Side-chain changes in a minibinder against a Sphingomonas Rap1a domain protein

The target is a Rap1a immunity protein domain-containing protein from an unclassified Sphingomonas, or possibly one domain of it.

Target sequence: MSVGTFLTRADALKAQGIGAMLSPEFAALRDEAKAATRQLRAEDEARRAAGKRPIACVPEGSSVGIMKMLDGLNALSPAEKKQPLKDGYARVLAKRYPCG

Starting design: SVEEERRELLRVLREALEDGEGREEEIVRRFERVARRLLRHGERYRREVLRAIAALIFILESEPARRALERFRREVLS

The two are predicted to dock like this:
Amino acid sequence: MSVGTFLTRADALKAQGIGAMLSPEFAALRDEAKAATRQLRAEDEARRAAGKRPIACVPEGSSVGIMKMLDGLNALSPAEKKQPLKDGYARVLAKRYPCG
Amino acid sequence: SVEEERRELLRVLREALEDGEGREEEIVRRFERVARRLLRHGERYRREVLRAIAALIFILESEPARRALERFRREVLS
């Protein structure tokens, strides 16, 4: 799923009102976000094992709330919005939690 | 009533989504009270409560709040 598609689906859910948070559509979107986060965590673990700089330095047990993530994803360039959701998440997290 | 509890549940979710920063522990406490009241009306509300727990874990940034919700989820499932 691209960043752009994720944003479109998130906008559609926001338009439905707060009850949409209990819907299967919200659960599906949440699962996409969780998959992106898991993929990034696995990549950072692999980088650390290889002695490489991680993508971002997120404090253990911390995360960006979905509203702040959506703001970050919306601010990405059109080219970045065509990329997989994982790559958009990586960009937002790297900006928010730099390793230096 | 059940309807009043459901309305309060949605209000808690809205507050978490729109104005949750710095208030996560308060929001979780309110949620757990509402959820327990809903569950007293019957097991048929368990799925709705579990969906709301998952939504709150997803949108709240506070690790203590998330851990409290994960403990509560285990309680609801047991």

The starting design is a helical minibinder of 78 residues. Its first helix lies against the target's Ile18, Met21, Leu22 and Met67. Its third helix covers a largely nonpolar surface that includes the target's Met21, Leu22, Phe26 and Ile66. Two binder loops and the fourth helix add polar contacts around the target's Ser63 and Lys68. Nothing here is measured: all structures and outcomes come from computational prediction. Each design is made from the best design so far and compared with it, and changes are always to the binder.

1. The first design has tyrosine in place of Arg14, arginine in place of Glu61 and aspartate in place of Glu63. Arg14 lies against the target's Ile18, loop residue Glu61 pairs with its Lys68 and hydrogen-bonds to its Gly65 backbone, and Glu63 touches its Gly61. Predicted affinity decreases sharply. No reliable binding arrangement emerges, and the loss cannot be assigned to any one change.

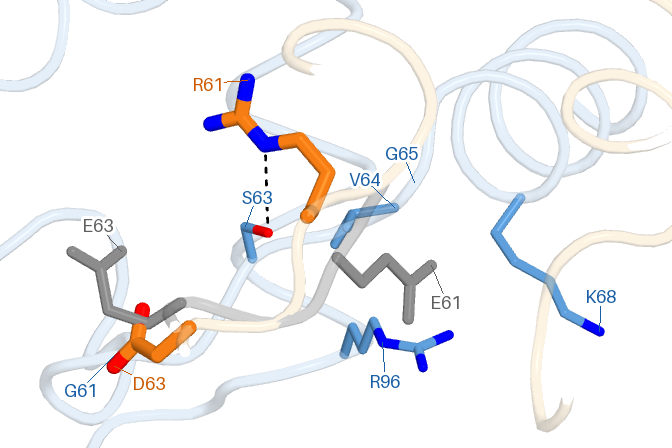
Arginine in place of Glu61 and aspartate in place of Glu63, with old side chains gray, new ones orange and target residues, including Gly61, Gly65 and Lys68, blue. Throughout, dashed lines are the polar contacts of just the one model drawn; a bond that most other predictions lack is treated as absent in the text.

2. This design puts tyrosine in place of Leu10, histidine in place of Arg51 and tyrosine in place of Phe58. Leu10 touches the target's Ile18 and Arg51 its Leu22, while Phe58 sits among its Phe26, Arg30, Ala33 and Ile66. The set is predicted to be severely damaging, leaving the binder's position uncertain. A hydroxyl at 58 may be hard to bury, although either other change could be responsible.

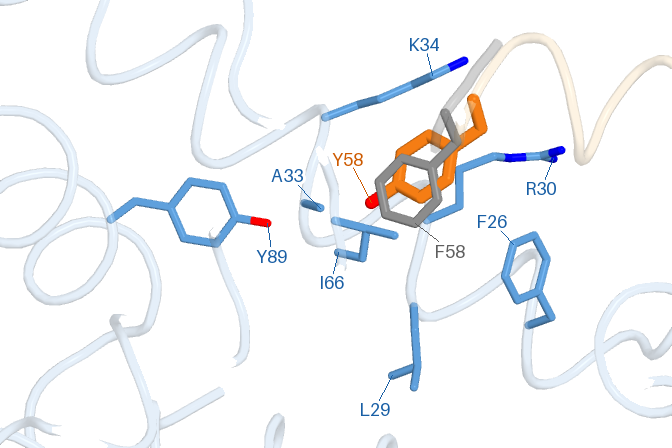
Tyrosine in place of Phe58, with the target's Phe26, Arg30, Ala33 and Ile66.

3. Next come tryptophan in place of Ala54, glycine in place of Ile59 and tyrosine in place of Arg66. Ala54 grazes the target's Arg30, Ile59 rests on its Met21 and Ile66, and Arg66 hydrogen-bonds to its Ser63. The modelled interaction gets much weaker, with no dependable placement. Glycine removes a nonpolar side chain and tends to loosen helices, a plausible contributor alongside the bulk of tryptophan.

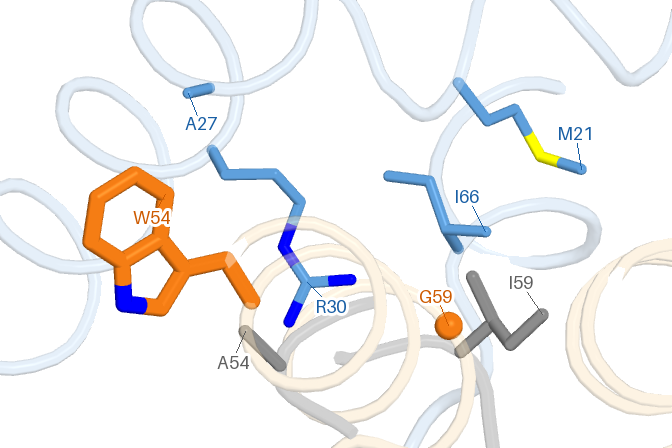
Glycine in place of Ile59 and tryptophan in place of Ala54, near the target's Met21, Arg30 and Ile66.

4. The changes are aspartate in place of both Glu21 and Glu48, and glutamine in place of Ala55. Glu21 forms a salt bridge with the target's Lys68, Glu48 touches its Leu22, and Ala55 faces its Met21 and Phe26. The design is predicted to bind far worse and finds no convincing fit. The shorter acids may fall short of their partners, or glutamine may crowd a close nonpolar contact.

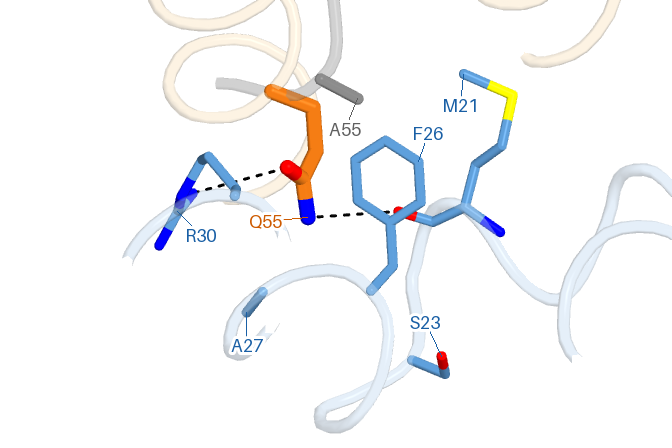
Glutamine in place of Ala55, beside the target's Met21 and Phe26.

5. Here the binder has glutamate in place of Leu10, lysine in place of Phe58 and leucine in place of Ile59. The original residues cover the target's Ile18 and the patch around its Phe26, Met21 and Ile66. Together the changes are predicted to diminish binding greatly. The complex is too uncertain to inspect, but bringing charges onto nonpolar surfaces is probably costly.

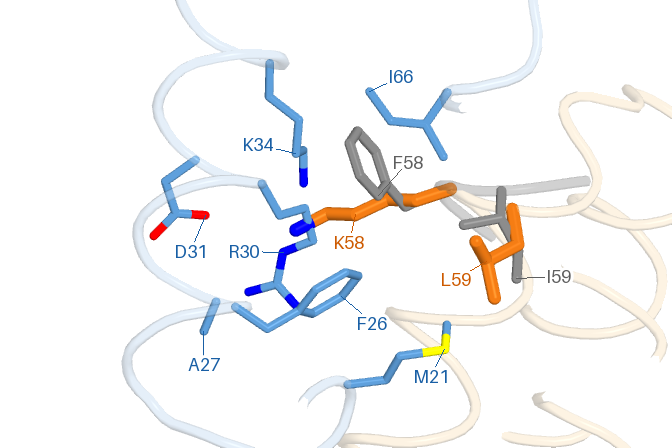
Lysine in place of Phe58 and leucine in place of Ile59, laid onto the earlier design's pose near the target's Met21, Phe26 and Ile66.

6. The only change is methionine in place of Ala55, the third-helix residue facing the target's Met21 and Phe26. Predicted affinity decreases steeply, and the binder has no well-defined position. Since methionine is also nonpolar, size is the likely problem: the helix seems to approach too closely for a long side chain. That could also account for design 4.

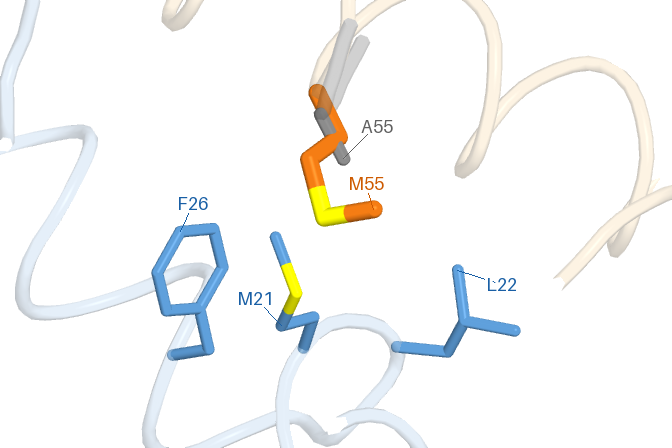
Methionine in place of Ala55, with the target's Met21, Leu22 and Phe26.

7. This design has just arginine in place of Glu61, whose contacts are with the target's Val64, Gly65 and Lys68. The change is predicted to be advantageous, and this becomes the best design so far. Arg61 hydrogen-bonds to the target's Ser63 and lies against its Gly65. The salt bridges from binder positions 21 and 61 to the target's Lys68 disappear, as does the hydrogen bond from the binder's Arg66. Arginine's reach may suit this target loop, though the contacts alone do not explain the net gain. The loss in design 1 now points to its other changes, alone or in combination.

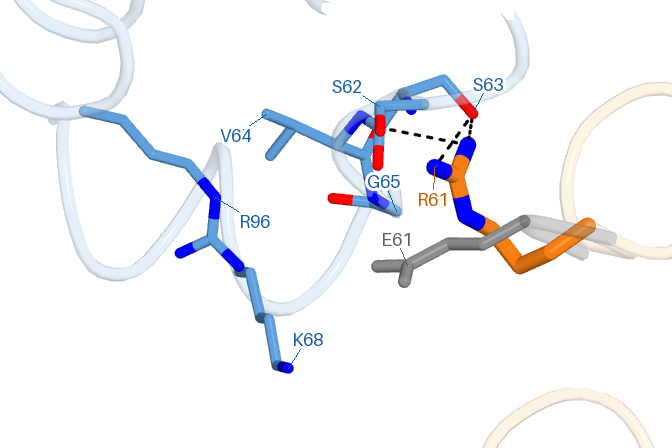
Arginine in place of Glu61, beside the target's Ser63, Gly65 and Lys68.

8. With Arg61 carried forward, the design takes glutamine in place of both Leu9 and Leu17, and valine in place of Ala54. Leu9 has no steady target contact, Leu17 meets the target's Met67, and Ala54 brushes its Arg30. The modelled interaction gets far weaker, and no trustworthy arrangement is found. Polar glutamines may spoil the first helix's contact with the target or with the rest of the binder.

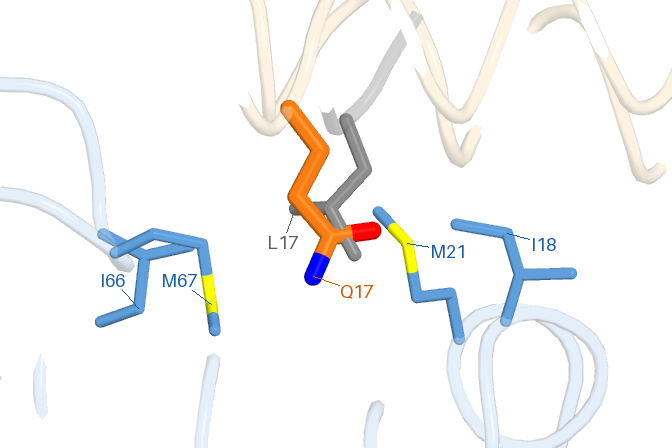
Glutamine in place of Leu17, near the target's Ile18, Met21 and Met67.

9. The single change is glutamine in place of Arg51, which at this stage lies along the target's Leu22 and hydrogen-bonds to its backbone. The design is predicted to bind worse. Gln51 makes only glancing contact with that leucine, and the hydrogen bond is gone. Arginine probably suits the site because its long stem covers the leucine while its tip reaches the backbone.

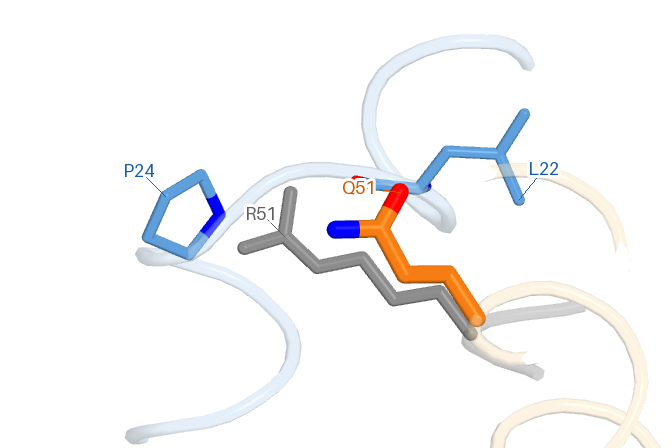
Glutamine in place of Arg51, with the target's Leu22 and Pro24.

10. This design combines proline in place of Gly20, aspartate in place of Ala54 and arginine in place of Glu70. Gly20, in a loop, and Glu70, in the fourth helix, have no steady target contact, while Ala54 skims the target's Arg30. Predicted affinity increases, and all three changes are kept. Their contacts stay essentially the same and do not explain the gain. Proline may stiffen the loop, or Asp54 may be attracted to the target's Arg30, though no salt bridge appears.

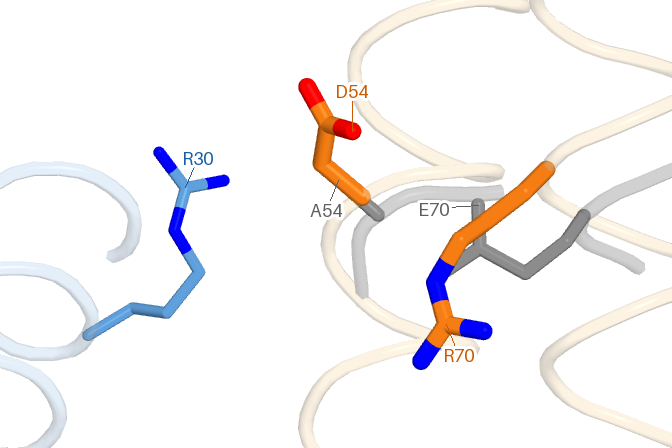
Aspartate in place of Ala54 and arginine in place of Glu70, with the target's Arg30.

11. The binder now receives isoleucine in place of Val12, isoleucine in place of Glu48 and valine in place of Ile59. Val12 makes no lasting target contact, Glu48 touches the target's Leu22, and Ile59 its Met21 and Ile66. The set is predicted to boost binding, giving a new best design so far. The new residues keep the same partners, while the binder's Ala55 regains contact with the target's Met21 and its Leu13 leaves the target's Ile18. Isoleucine may match leucine better than an acid does, and valine may let the helix settle closer, but neither is tested alone.

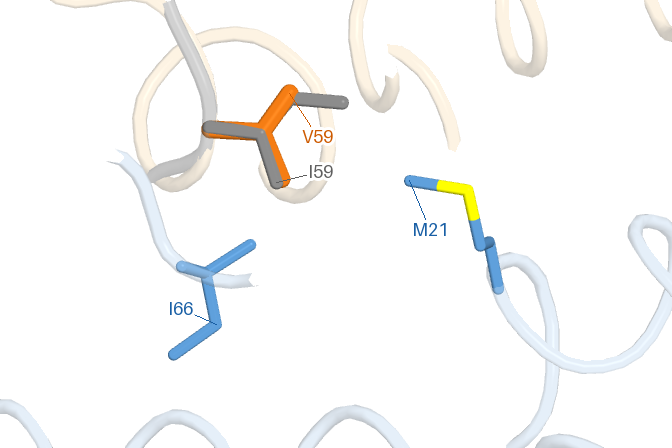
Valine in place of Ile59, against the target's Met21 and Ile66.

12. Along the third helix, this design has valine in place of Ile48, aspartate in place of Ala52 and leucine in place of Asp54. Ile48 rests on the target's Leu22, Ala52 just reaches it, and Asp54 grazes the target's Arg30. The combination is predicted to be highly damaging and gives no reliable complex. A charge beside the target's Leu22 and the loss of one near its Arg30 are both possible causes.

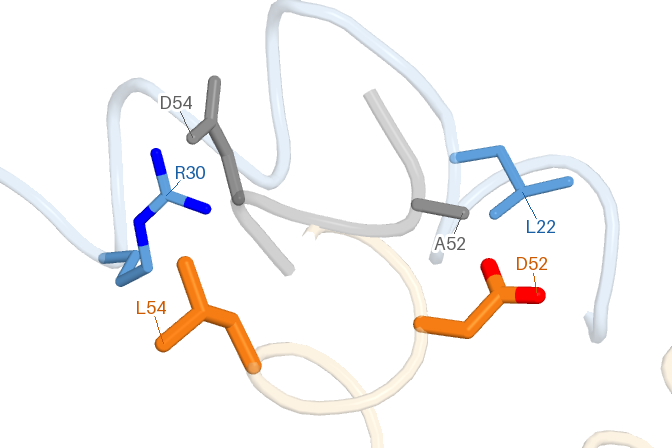
Aspartate in place of Ala52 and leucine in place of Asp54, near the target's Leu22 and Arg30.

13. The changes are methionine in place of Arg14, tyrosine in place of Phe58 and leucine in place of Val59. Arg14 touches the target's Ile18, Phe58 fills the pocket between its Phe26, Arg30, Ala33, Lys34 and Ile66, and Val59 meets its Met21 and Ile66. The design is predicted to bind much worse. Met14 keeps the target's Ile18, and the binder's Leu13 regains it. However, Tyr58 loses the target's Ala33, Leu59 its Ile66 and Ala55 its Met21, suggesting that larger side chains unseat the third helix.

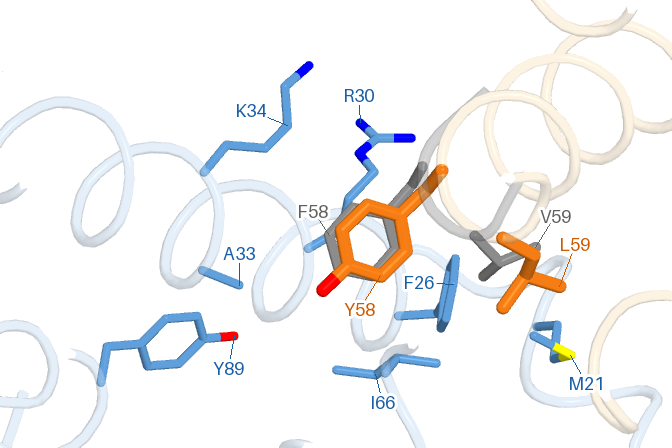
Tyrosine in place of Phe58 and leucine in place of Val59, among the target's Met21, Phe26, Ala33 and Ile66.

14. This design has glutamine in place of Leu9, threonine in place of Leu10 and lysine in place of Ala55. Leu9 now brushes the target's Leu22, Leu10 touches its Ile18, and Ala55 faces its Met21 and Phe26. Predicted affinity decreases greatly, with no settled placement. Lysine at 55 fits the crowding inferred from design 6, though removing the leucines may also matter.

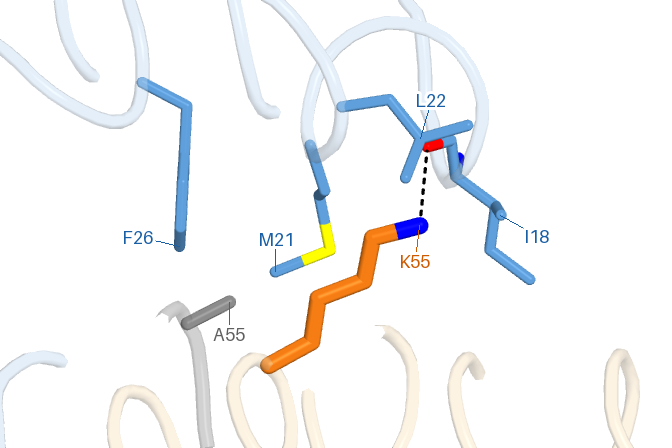
Lysine in place of Ala55, with the target's Met21, Leu22 and Phe26.

15. Next are tyrosine in place of Arg14, methionine in place of Leu17 and glutamine in place of Phe58. Arg14 lies on the target's Ile18, Leu17 on its Met21 and Met67, and Phe58 in the pocket beside its Phe26. The changes are predicted to diminish binding severely, and the binder's position becomes doubtful. Losing the aromatic ring is a likely cause, although Tyr14 also features in design 1.

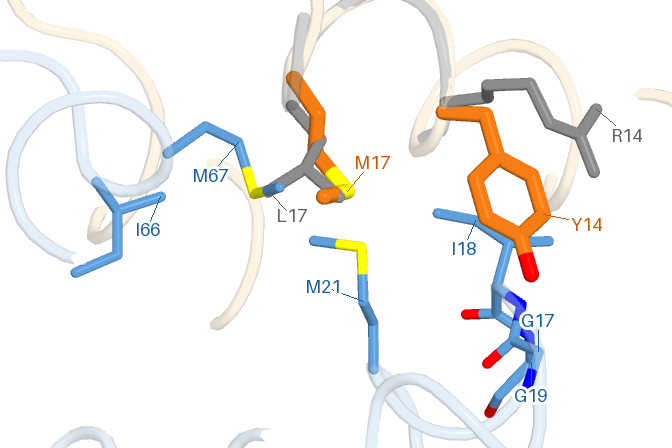
Methionine in place of Leu17 and tyrosine in place of Arg14, laid onto the earlier design's pose near the target's Ile18, Met21 and Met67.

16. This design uses glutamate in place of Arg51, serine in place of Asp54 and methionine in place of Arg61. Arg51 touches the target's Leu22 and Pro24 and bonds to the Leu22 backbone, Asp54 skims its Arg30, and Arg61 hydrogen-bonds to its Ser63. The modelled interaction gets much weaker. Glu51 hardly reaches the target's Leu22, and Ala55 loses its contact with the target's Phe26. Ser54 still skims the target's Arg30, while Met61 touches the target's Gly65 and bonds to Ser63 through backbone. As in design 9, losing Arg51 probably contributes, since glutamate cannot donate its hydrogen bond.

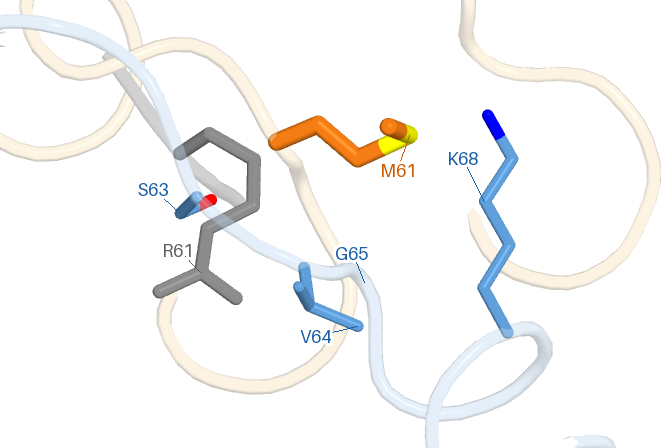
Methionine in place of Arg61, beside the target's Ser63 and Gly65.

17. The binder takes methionine in place of Leu10 and tyrosine in place of both Leu17 and Phe58. These residues touch, respectively, the target's Ile18, its Met21 and Met67, and the pocket beside its Phe26. The design is predicted to bind far worse. Met10 keeps its partner and Tyr17 spreads onto the target's Ile18 and Ile66, but Tyr58 loses the target's Ala33 and Lys34. Wider contact at 17 does not ensure a better fit, and the hydroxyl at 58 may again disturb the pocket.

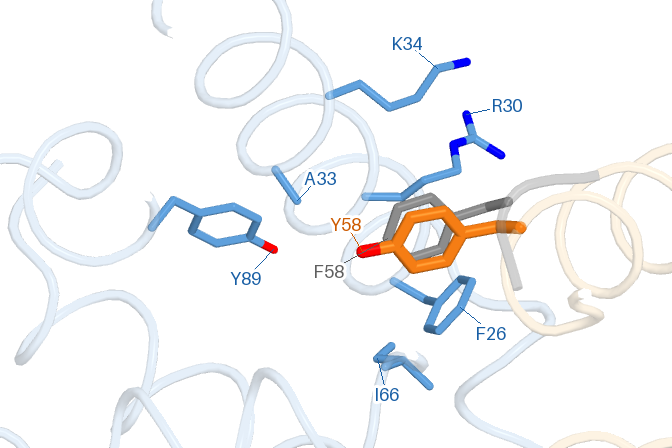
Tyrosine in place of Phe58, with the target's Phe26, Arg30, Ala33, Lys34 and Ile66.

Design 11 is the best overall. It carries Ile12, Pro20, Ile48, Asp54, Val59, Arg61 and Arg70, has a confidently modelled interface, and is predicted to bind far better than the starting design.

Final design: SVEEERRELLRILREALEDPEGREEEIVRRFERVARRLLRHGERYRRIVLRAIDALIFVLRSEPARRALRRFRREVLS

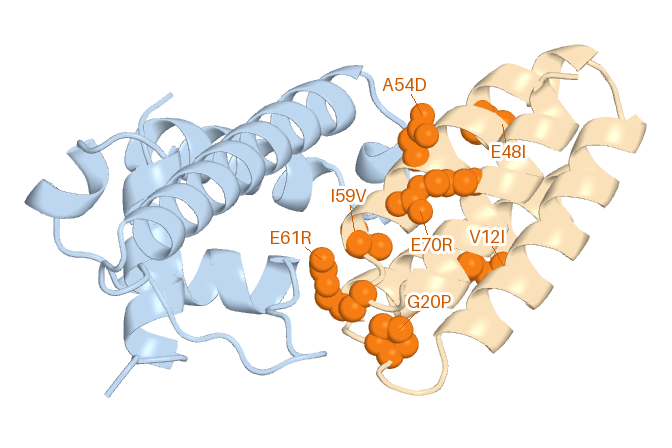
The whole final complex, with the target pale blue, the binder pale orange and side chains that differ from the start as orange spheres.

The predictions favor a close nonpolar fit with hydrogen bonds at its edges. On the binder's third helix, they favor a small alanine at 55 against the target's Met21 and Phe26, phenylalanine at 58 in the neighboring pocket, and valine or isoleucine at 59 against the target's Met21 and Ile66. On the first helix, Leu10, Leu13, Leu17 and Arg14 cover the target's Ile18, Met21, Leu22 and Met67. At the edges, arginine is favored at 51 for the target's Leu22 backbone and at 61 for its Ser63, whereas salt bridges to its Lys68 appear dispensable. Ile48 and Asp54 belong to favorable sets, but their individual worth is unknown.

The clearest things to avoid are a long side chain at 55 and a shorter one at 51, each supported by a single change. Replacing Phe58, even with tyrosine, putting leucine or glycine at 59, and making the first helix's leucines polar are also disfavored, though these changes are seen only in combination with others.